Nanobody variants against a cysteine-rich CPCC domain-containing protein from Bacillota

Target sequence: MKKYRCLCCGNLTLATRAEYDICPVCFWEDDAYLMLDGDEMRFLYYEQKPLPEDLLNLHSGANHGLTLKEGQQNYKAFGACEKEMIPHVRKPKPFEKS

Starting nanobody: QLQLVESGGGLVQAGGSMRLSCAASGTISIPKMGWHRQAPGKQRELVARILGGVPYYDDSVKGRFTISRDNTKNTVYLQMNSLKVEDTAVYYCAAATVWYDDGEPEYKRYWGQGTQVTVSS

Co-folded model of the target and the binder:
């Protein structure tokens, strides 16, 4: 089954795109607002690096108003998208890192 | 499995108040609870959520809505004051959970069935 890459931590952890699926590694919720432009999915193909700066700076309501960039910085710093989620996350599995 | 049961919706006049409740049944960890809403023809959008006792609100409801949670009952509340016609929507309770099956954690988003809130002018 196809997995989708979490935009926050970069691991292949999501079963769906833009349906609020929860990354078990960083607890980022895959916010539909970040991925939709009207009725169209606008960032379906962002498995390529780098992500556009305008995407990185969008605020995610599902993620406590964090920008994606802030979520990524938090993950690097303490292993979760928000500090309150540290007790609820896990390290990525080897097959998720690809 | 987690079940979310909303209550408290209905019809109210603009400027009025309404309190929504959502009780979560089940024995699993629920780090985040909140409320989303969907107006006709629009995407479902976050209204408010609470994480570790810390609330967050969409800009459209700040100062008018208050989210709170009773952890002993796994129940989240939304107090809606100074209601506007633009607040008319189906309101969905939402939970972000960690659930264990055979020792493996499962991370899942749950939705309630929704409750209609209608604000008349």
């Amino acid at each position: 089954m196809k997995k989708y890459r979490c935009l926050c931590c970069g691991n292949l952890t999501l079963a769906t795109r833009a349906e609020y699926d929860i990354c078990p590694v960083c607890f980022w919720e895959d916010d539909a607002y970040l991925m939709l432009d009207g009725d169209e999915m606008r960032f379906l193909y962002y498995e390529q690096k780098p992500l556009p700066e305008d995407l990185l700076n969008l605020h995610s309501g599902a993620n406590h108003g964090l920008t994606l960039k802030e979520g990524q910085q938090n993950y690097k710093a303490f292993g979760a998208c928000e500090k309150e989620m540290i007790p609820h996350v896990r390290k990525p599995k080897p097959f998720e890192k690809s | 499995q987690l079940q979310l049961v909303e209550s408290g919706g209905g019809l109210v006049q603009a400027g009025g108040s309404m309190r929504l409740s959502c009780a979560a049944s089940g024995t699993i960890s629920i780090p985040k609870m909140g409320w989303h809403r969907q107006a006709p023809g629009k995407q479902r959008e976050l209204v408010a959520r609470i994480l570790g006792g810390v609330p967050y609100y969409d800009d459209s409801v700040k100062g008018r809505f208050t989210i709170s949670r009773d952890n002993t009952k796994n129940t989240v509340y939304l107090q809606m004051n100074s209601l506007k016609v633009e607040d008319t929507a189906v309101y969905y309770c939402a939970a972000a959970t960690v659930w264990y099956d055979d020792g493996e954690p499962e991370y899942k988003r749950y939705w309630g069935q929704g409750t209609q809130v209608t604000v008349s002018s």

The target site centres on the strand residues Tyr20, Ile22, Phe27 and Glu29, together with Met85 and His88 in a helix. Loops contribute Pro24, the stretch from Gly61 to Gly65, and the basic pair Arg90 and Lys93. All structures and binding outcomes here are computed predictions, and experiments might show otherwise.

Each candidate is made from and compared with the incumbent, the best design so far. Edited residues belong to the binder and their contact partners to the target. Numbering is sequential along each chain.

1. The first candidate has tryptophan in place of Val54 and methionine in place of Tyr56, both in CDR2. Val54 grazes target His64, while Tyr56 rests against Gly61, His64 and Gly65. Predicted binding is reduced. No reliable pose emerges, and the effects of added bulk and a lost ring cannot be separated.

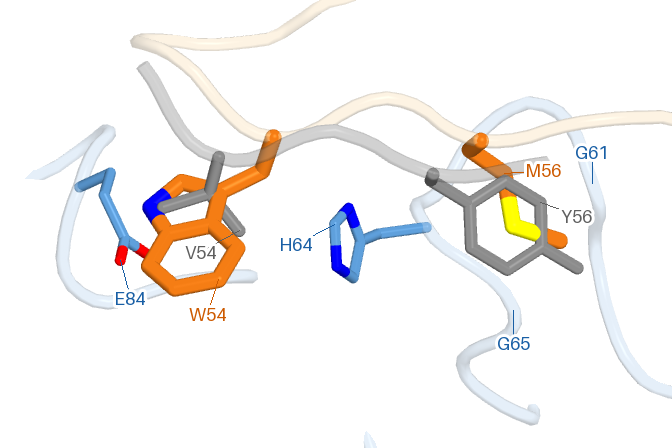
Methionine in place of Tyr56 and tryptophan in place of Val54, with old side chains gray, new ones orange, and target Gly61, His64, Gly65 and Glu84 blue. In every panel, a dashed line is a polar contact in that particular model; the text follows the consensus of the predictions, so the two can differ.

2. Alanine in place of Tyr56 removes the ring that covers target Gly61, His64 and Gly65. The candidate is predicted to bind worse and has no dependable pose. Glycines leave backbone exposed, so this loop probably suits a broad, flat side chain.

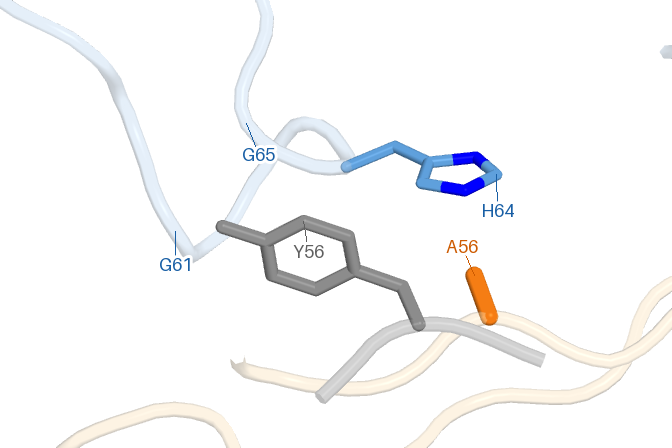
Alanine in place of Tyr56, beside target Gly61, His64 and Gly65.

3. Tyrosine in place of Lys32 (CDR1) accompanies glutamate in place of Tyr107 (CDR3). Lys32 touches target Phe27 and Met85, forms a salt bridge with Glu29 and hydrogen-bonds to the Ala62 backbone. Tyr107 lies among Ile22, Pro24, Phe27 and His88, bonding to the His88 backbone. Predicted binding is reduced, and the pose is uncertain. A carboxylate plausibly fits this largely nonpolar patch poorly, though either edit could be responsible.

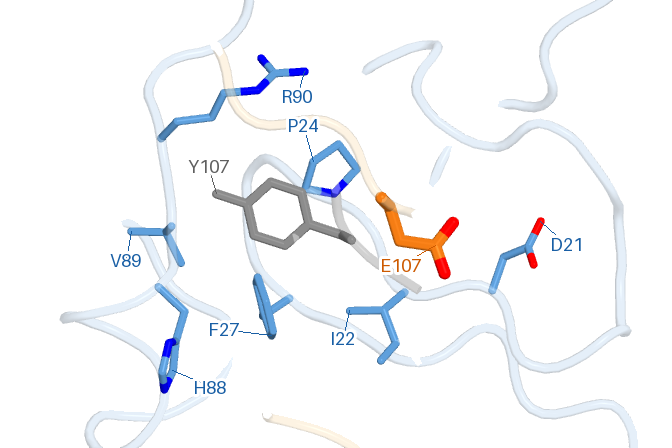
Glutamate in place of Tyr107, with target Ile22, Pro24, Phe27 and His88.

4. This candidate carries tyrosine in place of Leu51 (CDR2) and leucine in place of Glu104 (CDR3). Leu51 contacts target Glu84 and Met85, and Glu104 pairs with Lys93. Predicted binding is greatly improved, making this the incumbent. Tyr51 touches and hydrogen-bonds to His88, and Leu104 lies against Arg90. Binder Asp101 takes over the Lys93 salt bridge and binder Pro105 engages Val89 and Arg90, while CDR1 gives up some contacts. A better-seated CDR3 may explain the gain, but neither edit is isolated.

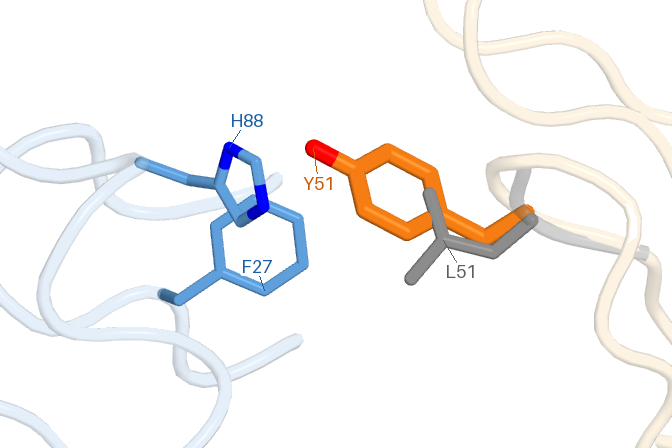
Tyrosine in place of Leu51 near target Phe27 and His88, with the old binder laid onto the new pose.

5. Isoleucine in place of Leu104, which touches target Arg90, comes with arginine in place of Tyr107, which covers Ile22, Pro24 and Phe27. The candidate is predicted to bind far worse and cannot be placed reliably. As in candidate 3, charge at position 107 is a plausible cause, although the branching of isoleucine may also matter.

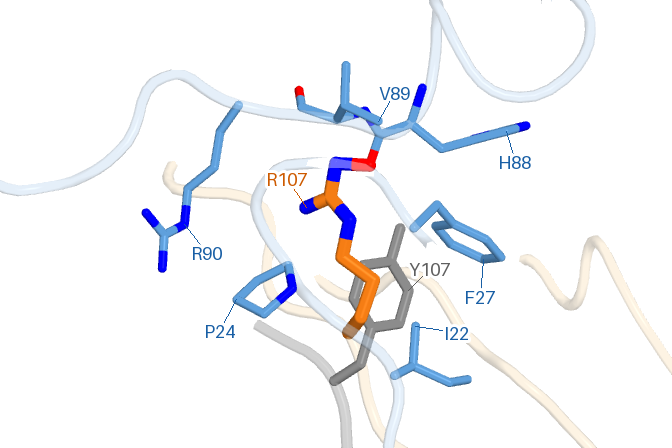
Arginine in place of Tyr107, with target Ile22, Pro24, Phe27 and His88.

6. The edits are methionine in place of Tyr51, a partner of target His88, and glycine in place of Glu106 (CDR3), which forms salt bridges with Arg90 and Lys93. Predicted binding is sharply reduced, with no trustworthy pose. Glycine removes a complementary charge and may loosen the loop; the share due to methionine is unknown.

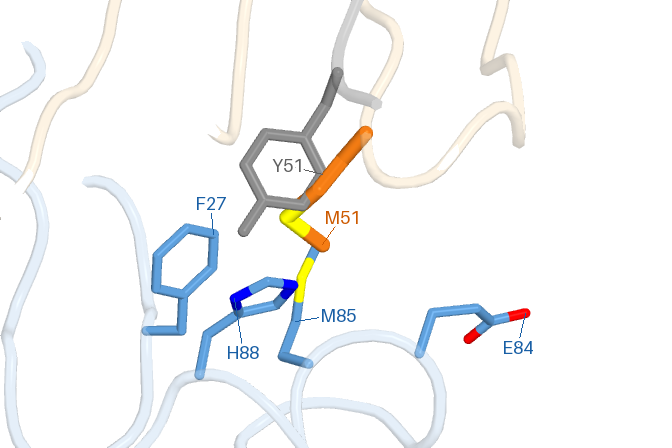
Methionine in place of Tyr51, with target Phe27, Glu84, Met85 and His88.

7. Methionine in place of Lys32 replaces a residue salt-bridged to target Glu29. The candidate is predicted to bind better and becomes the incumbent. Met32 settles against Phe27, and framework contacts rearrange toward target Tyr33 and Gly61. Partly burying a lysine strips away its water, a cost the salt bridge may not repay, so a flexible nonpolar chain appears to suit this spot.

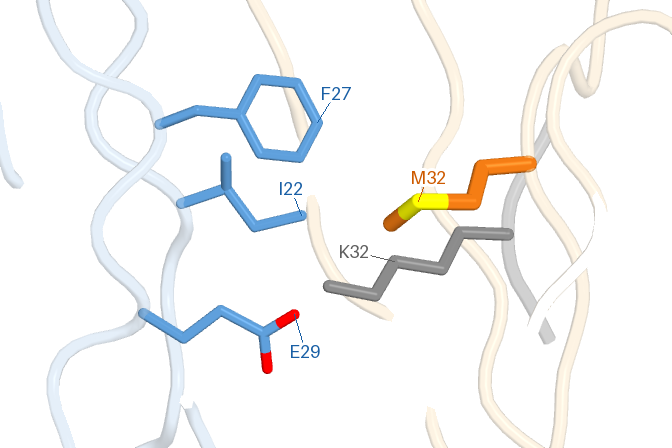
Methionine in place of Lys32, with target Ile22, Phe27 and Glu29.

8. In CDR2, serine in place of Arg49 joins leucine in place of Tyr51. Arg49 pairs with target Glu82 and Glu84, while Tyr51 now rests on Phe27 and His88. Predicted binding is improved, and both edits pass into the incumbent. Ser49 only brushes His64, whereas Leu51 spans Phe27, Met85 and His88. Better nonpolar packing may outweigh the lost salt bridges, though the gain belongs to the pair.

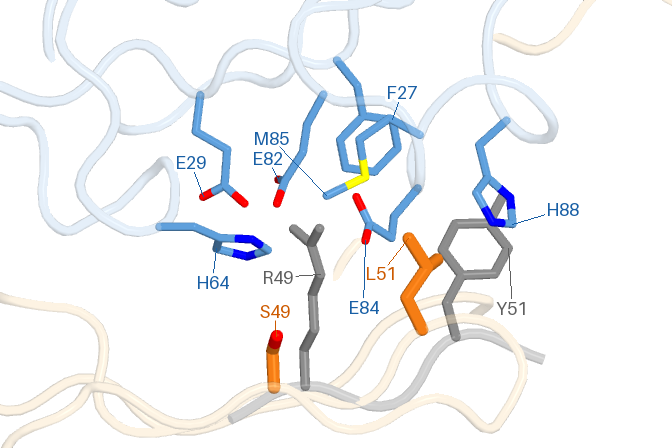
Leucine in place of Tyr51 and serine in place of Arg49, with target Phe27, His64, Glu82, Glu84, Met85 and His88.

9. Tyrosine in place of Leu51 is combined with asparagine in place of Pro105 (CDR3). Leu51 touches target Phe27, Met85 and His88; Pro105 leans on Arg90 and bonds to it through its own backbone. Predicted binding is greatly reduced. Both new residues hydrogen-bond to His88 and the Arg90 contacts persist, but position 51 loses Met85. Lost packing or the loss of proline's rigidity may outweigh the added bonds.

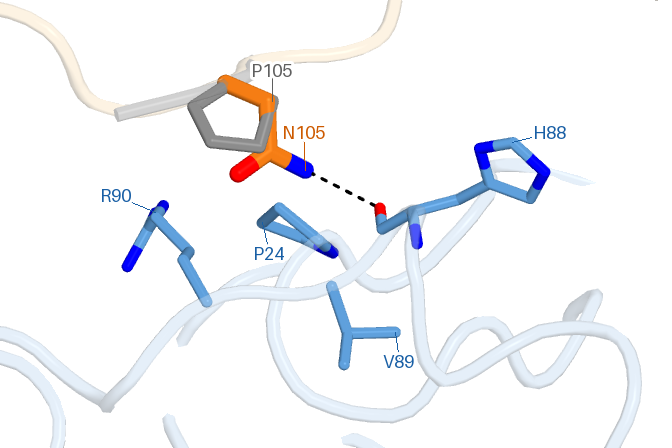
Asparagine in place of Pro105, with target Pro24, His88, Val89 and Arg90.

10. Arginine in place of Met32 is paired with phenylalanine in place of Tyr107. Both old residues touch target Phe27, and Tyr107 also bonds to the His88 backbone. This candidate is predicted to bind far worse. The pose shifts, with Arg32 reaching Glu29 and Glu82 and Phe107 packing more widely, while hydrogen bonds to target His88, Tyr20 and Tyr33 disappear. The restored charge, the missing hydroxyl or both are likely causes.

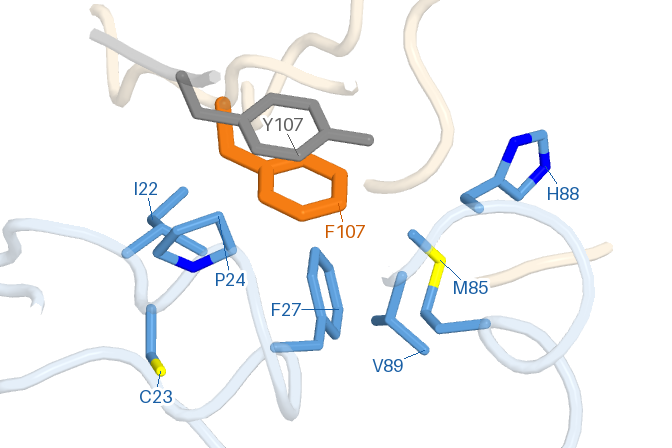
Phenylalanine in place of Tyr107, with target Ile22, Pro24, Phe27, Met85 and His88.

11. This candidate has arginine in place of Ser49, which skims target His64, and serine in place of Val54, which now lacks a consistent partner. Predicted binding is essentially unchanged, and the incumbent stays. Arg49 bonds to His64, and both new residues engage Glu84. These polar contacts may do little more than replace bonds to water.

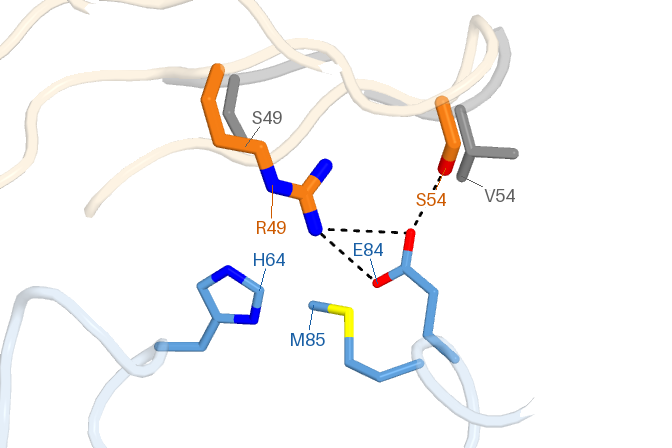
Arginine in place of Ser49 and serine in place of Val54, with target His64, Glu84 and Met85.

12. Tyrosine in place of Trp99 alters a CDR3 residue with no lasting target contact. Predicted binding is about the same, so the edit is not kept. Tyr99 also finds no regular partner, which probably explains the tolerance.

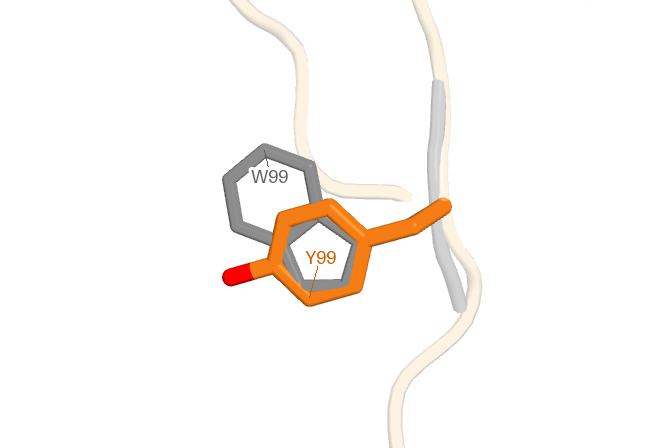
Tyrosine in place of Trp99, with no target residue near enough to draw.

13. Arginine in place of Ser49 now accompanies serine in place of Ala96 (CDR3). The old residues lightly touch target His64 and Ile22, respectively. The candidate is predicted to bind much worse. Ser96 still grazes Ile22, but Arg49 reaches Glu29, Ala62 and His64, and binder Met32 moves from Phe27 to Ile22. Since candidate 11 tolerates Arg49, the likely cause is Ser96 or its combination with this arginine placement.

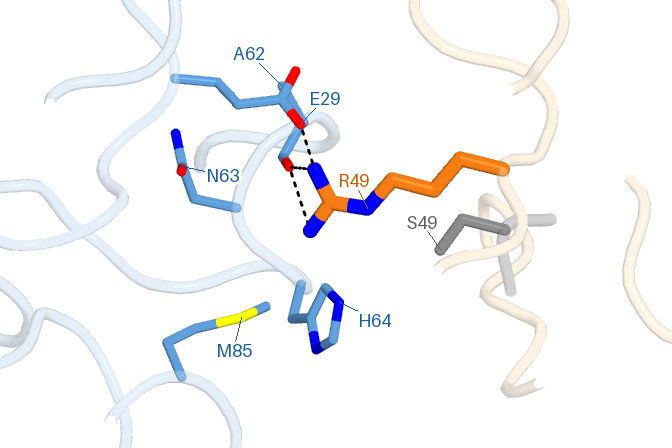
Arginine in place of Ser49, with target Glu29, Ala62 and His64.

14. In CDR3, threonine in place of Pro105 comes with asparagine in place of Arg109. Pro105 contacts target Arg90, while Arg109 bonds to the Tyr20 backbone, lies on Ile22 and pairs with Glu29. Predicted binding is strongly reduced. Thr105 keeps the Arg90 contacts, but Asn109 retains only the Tyr20 bond. A short, neutral residue at 109 is a plausible cause, as is a loop lacking proline.

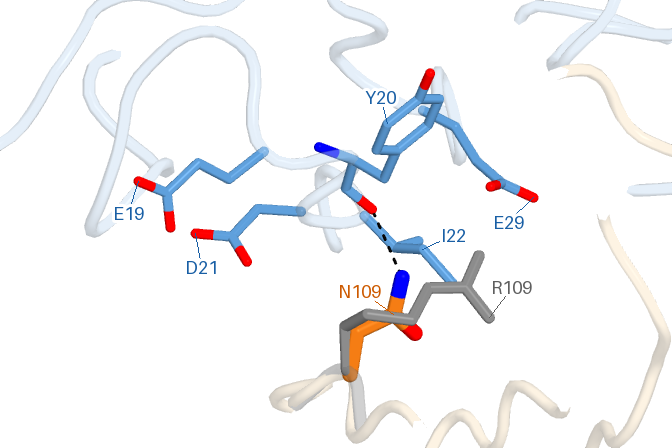
Asparagine in place of Arg109, with target Tyr20, Ile22 and Glu29.

15. Arginine in place of Tyr56, which sits on target His64, joins lysine in place of Arg109, the partner of Tyr20, Ile22 and Glu29. The candidate is predicted to bind worse. Arg56 holds His64 and adds a salt bridge with Glu82, while Lys109 keeps Ile22 and Glu29 but loses the Tyr20 bond. The new charge pair apparently fails to offset the missing ring or hydrogen bond.

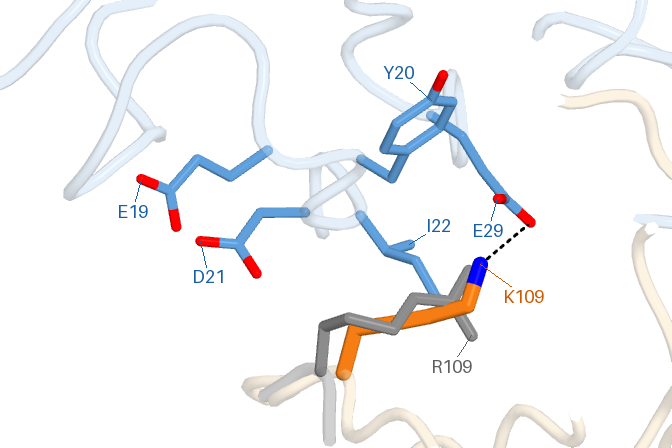
Lysine in place of Arg109, with target Tyr20, Ile22 and Glu29.

16. The edits are glutamine in place of Asp101, which pairs with target Lys93, and isoleucine in place of Leu104, which rests on Arg90. Predicted binding is greatly reduced, and no clear pose results. The lost charge may matter, but Ile104 also appears in candidate 5 and remains suspect.

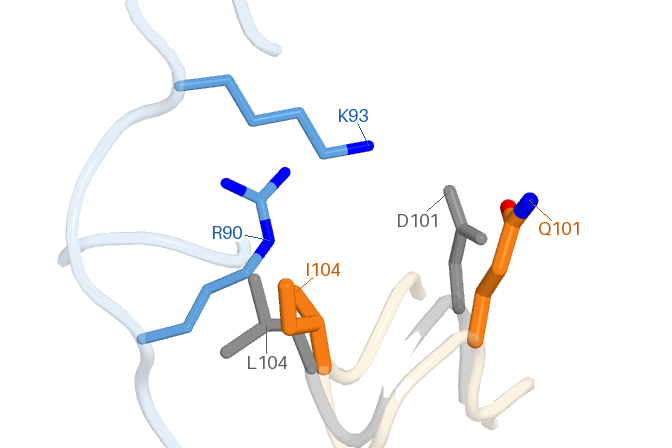
Isoleucine in place of Leu104 and glutamine in place of Asp101, with target Arg90 and Lys93.

17. Alanine in place of Asp101 and aspartate in place of Pro105 change partners of target Lys93 and Arg90, respectively. This candidate is predicted to bind far worse, and its pose is unresolved. An acid at 105 seemingly cannot make up for removing both the original acid and the proline.

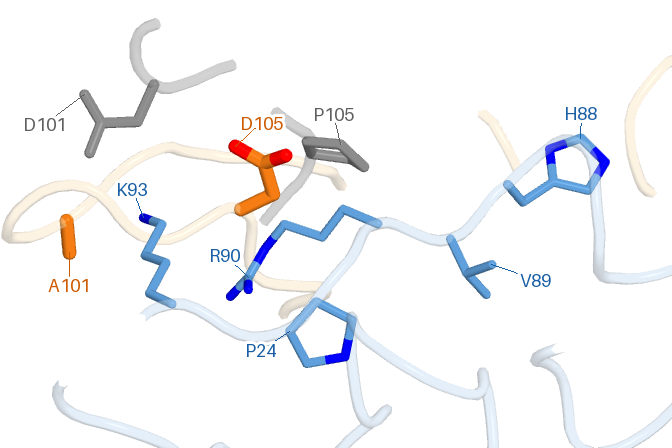
Aspartate in place of Pro105 and alanine in place of Asp101, laid onto the earlier design's pose near target His88, Val89, Arg90 and Lys93.

18. Lysine in place of Arg109 is the sole edit, at the residue contacting target Tyr20, Ile22 and Glu29. Predicted binding is effectively unchanged, and the incumbent stays. Lys109 keeps only the Glu29 salt bridge, suggesting that charge is the main requirement here and that the loss in candidate 15 stems from position 56.

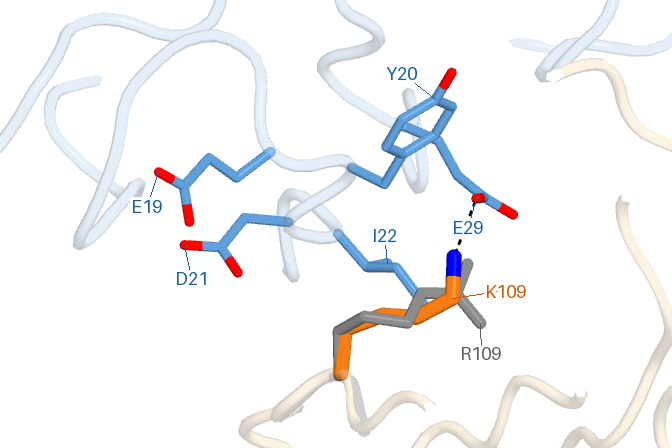
Lysine in place of Arg109, beside target Tyr20, Ile22 and Glu29.

The best design overall is candidate 8, which is predicted to bind far better than the start and has a confidently modelled interface. It carries methionine in place of Lys32, serine in place of Arg49 and leucine in place of Glu104, with position 51 back at leucine.

Final nanobody: QLQLVESGGGLVQAGGSMRLSCAASGTISIPMMGWHRQAPGKQRELVASILGGVPYYDDSVKGRFTISRDNTKNTVYLQMNSLKVEDTAVYYCAAATVWYDDGLPEYKRYWGQGTQVTVSS

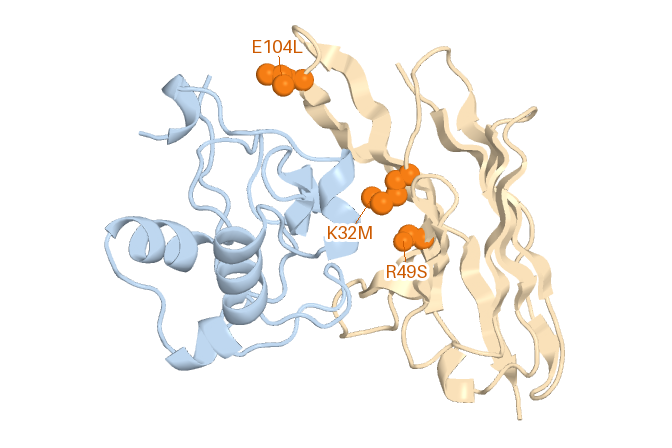
The final complex, with the target pale blue, the binder pale orange and side chains that differ from the start as orange spheres.

The predictions favor a binder that surrounds target Phe27 with uncharged, largely nonpolar side chains: Met32, Leu51 and Tyr107, whose hydroxyl can also reach the His88 backbone. They favor an aromatic ring at binder position 56 against target His64, and a long, positive side chain at 109 for target Glu29. Target Arg90 and Lys93 appear best served by a CDR3 that combines the acids Asp101 and Glu106 with the packing of Leu104 and Pro105. Single edits support the preferences at 32, 56 and 109, while the others are inferred from paired edits.

The predictions disfavor charge at binder positions 32 and 107, removal of the ring at 56, and edit pairs that disturb Asp101 or the stretch from Leu104 to Tyr107. Extra salt bridges and hydrogen bonds bring no dependable predicted gain, especially where they displace existing packing.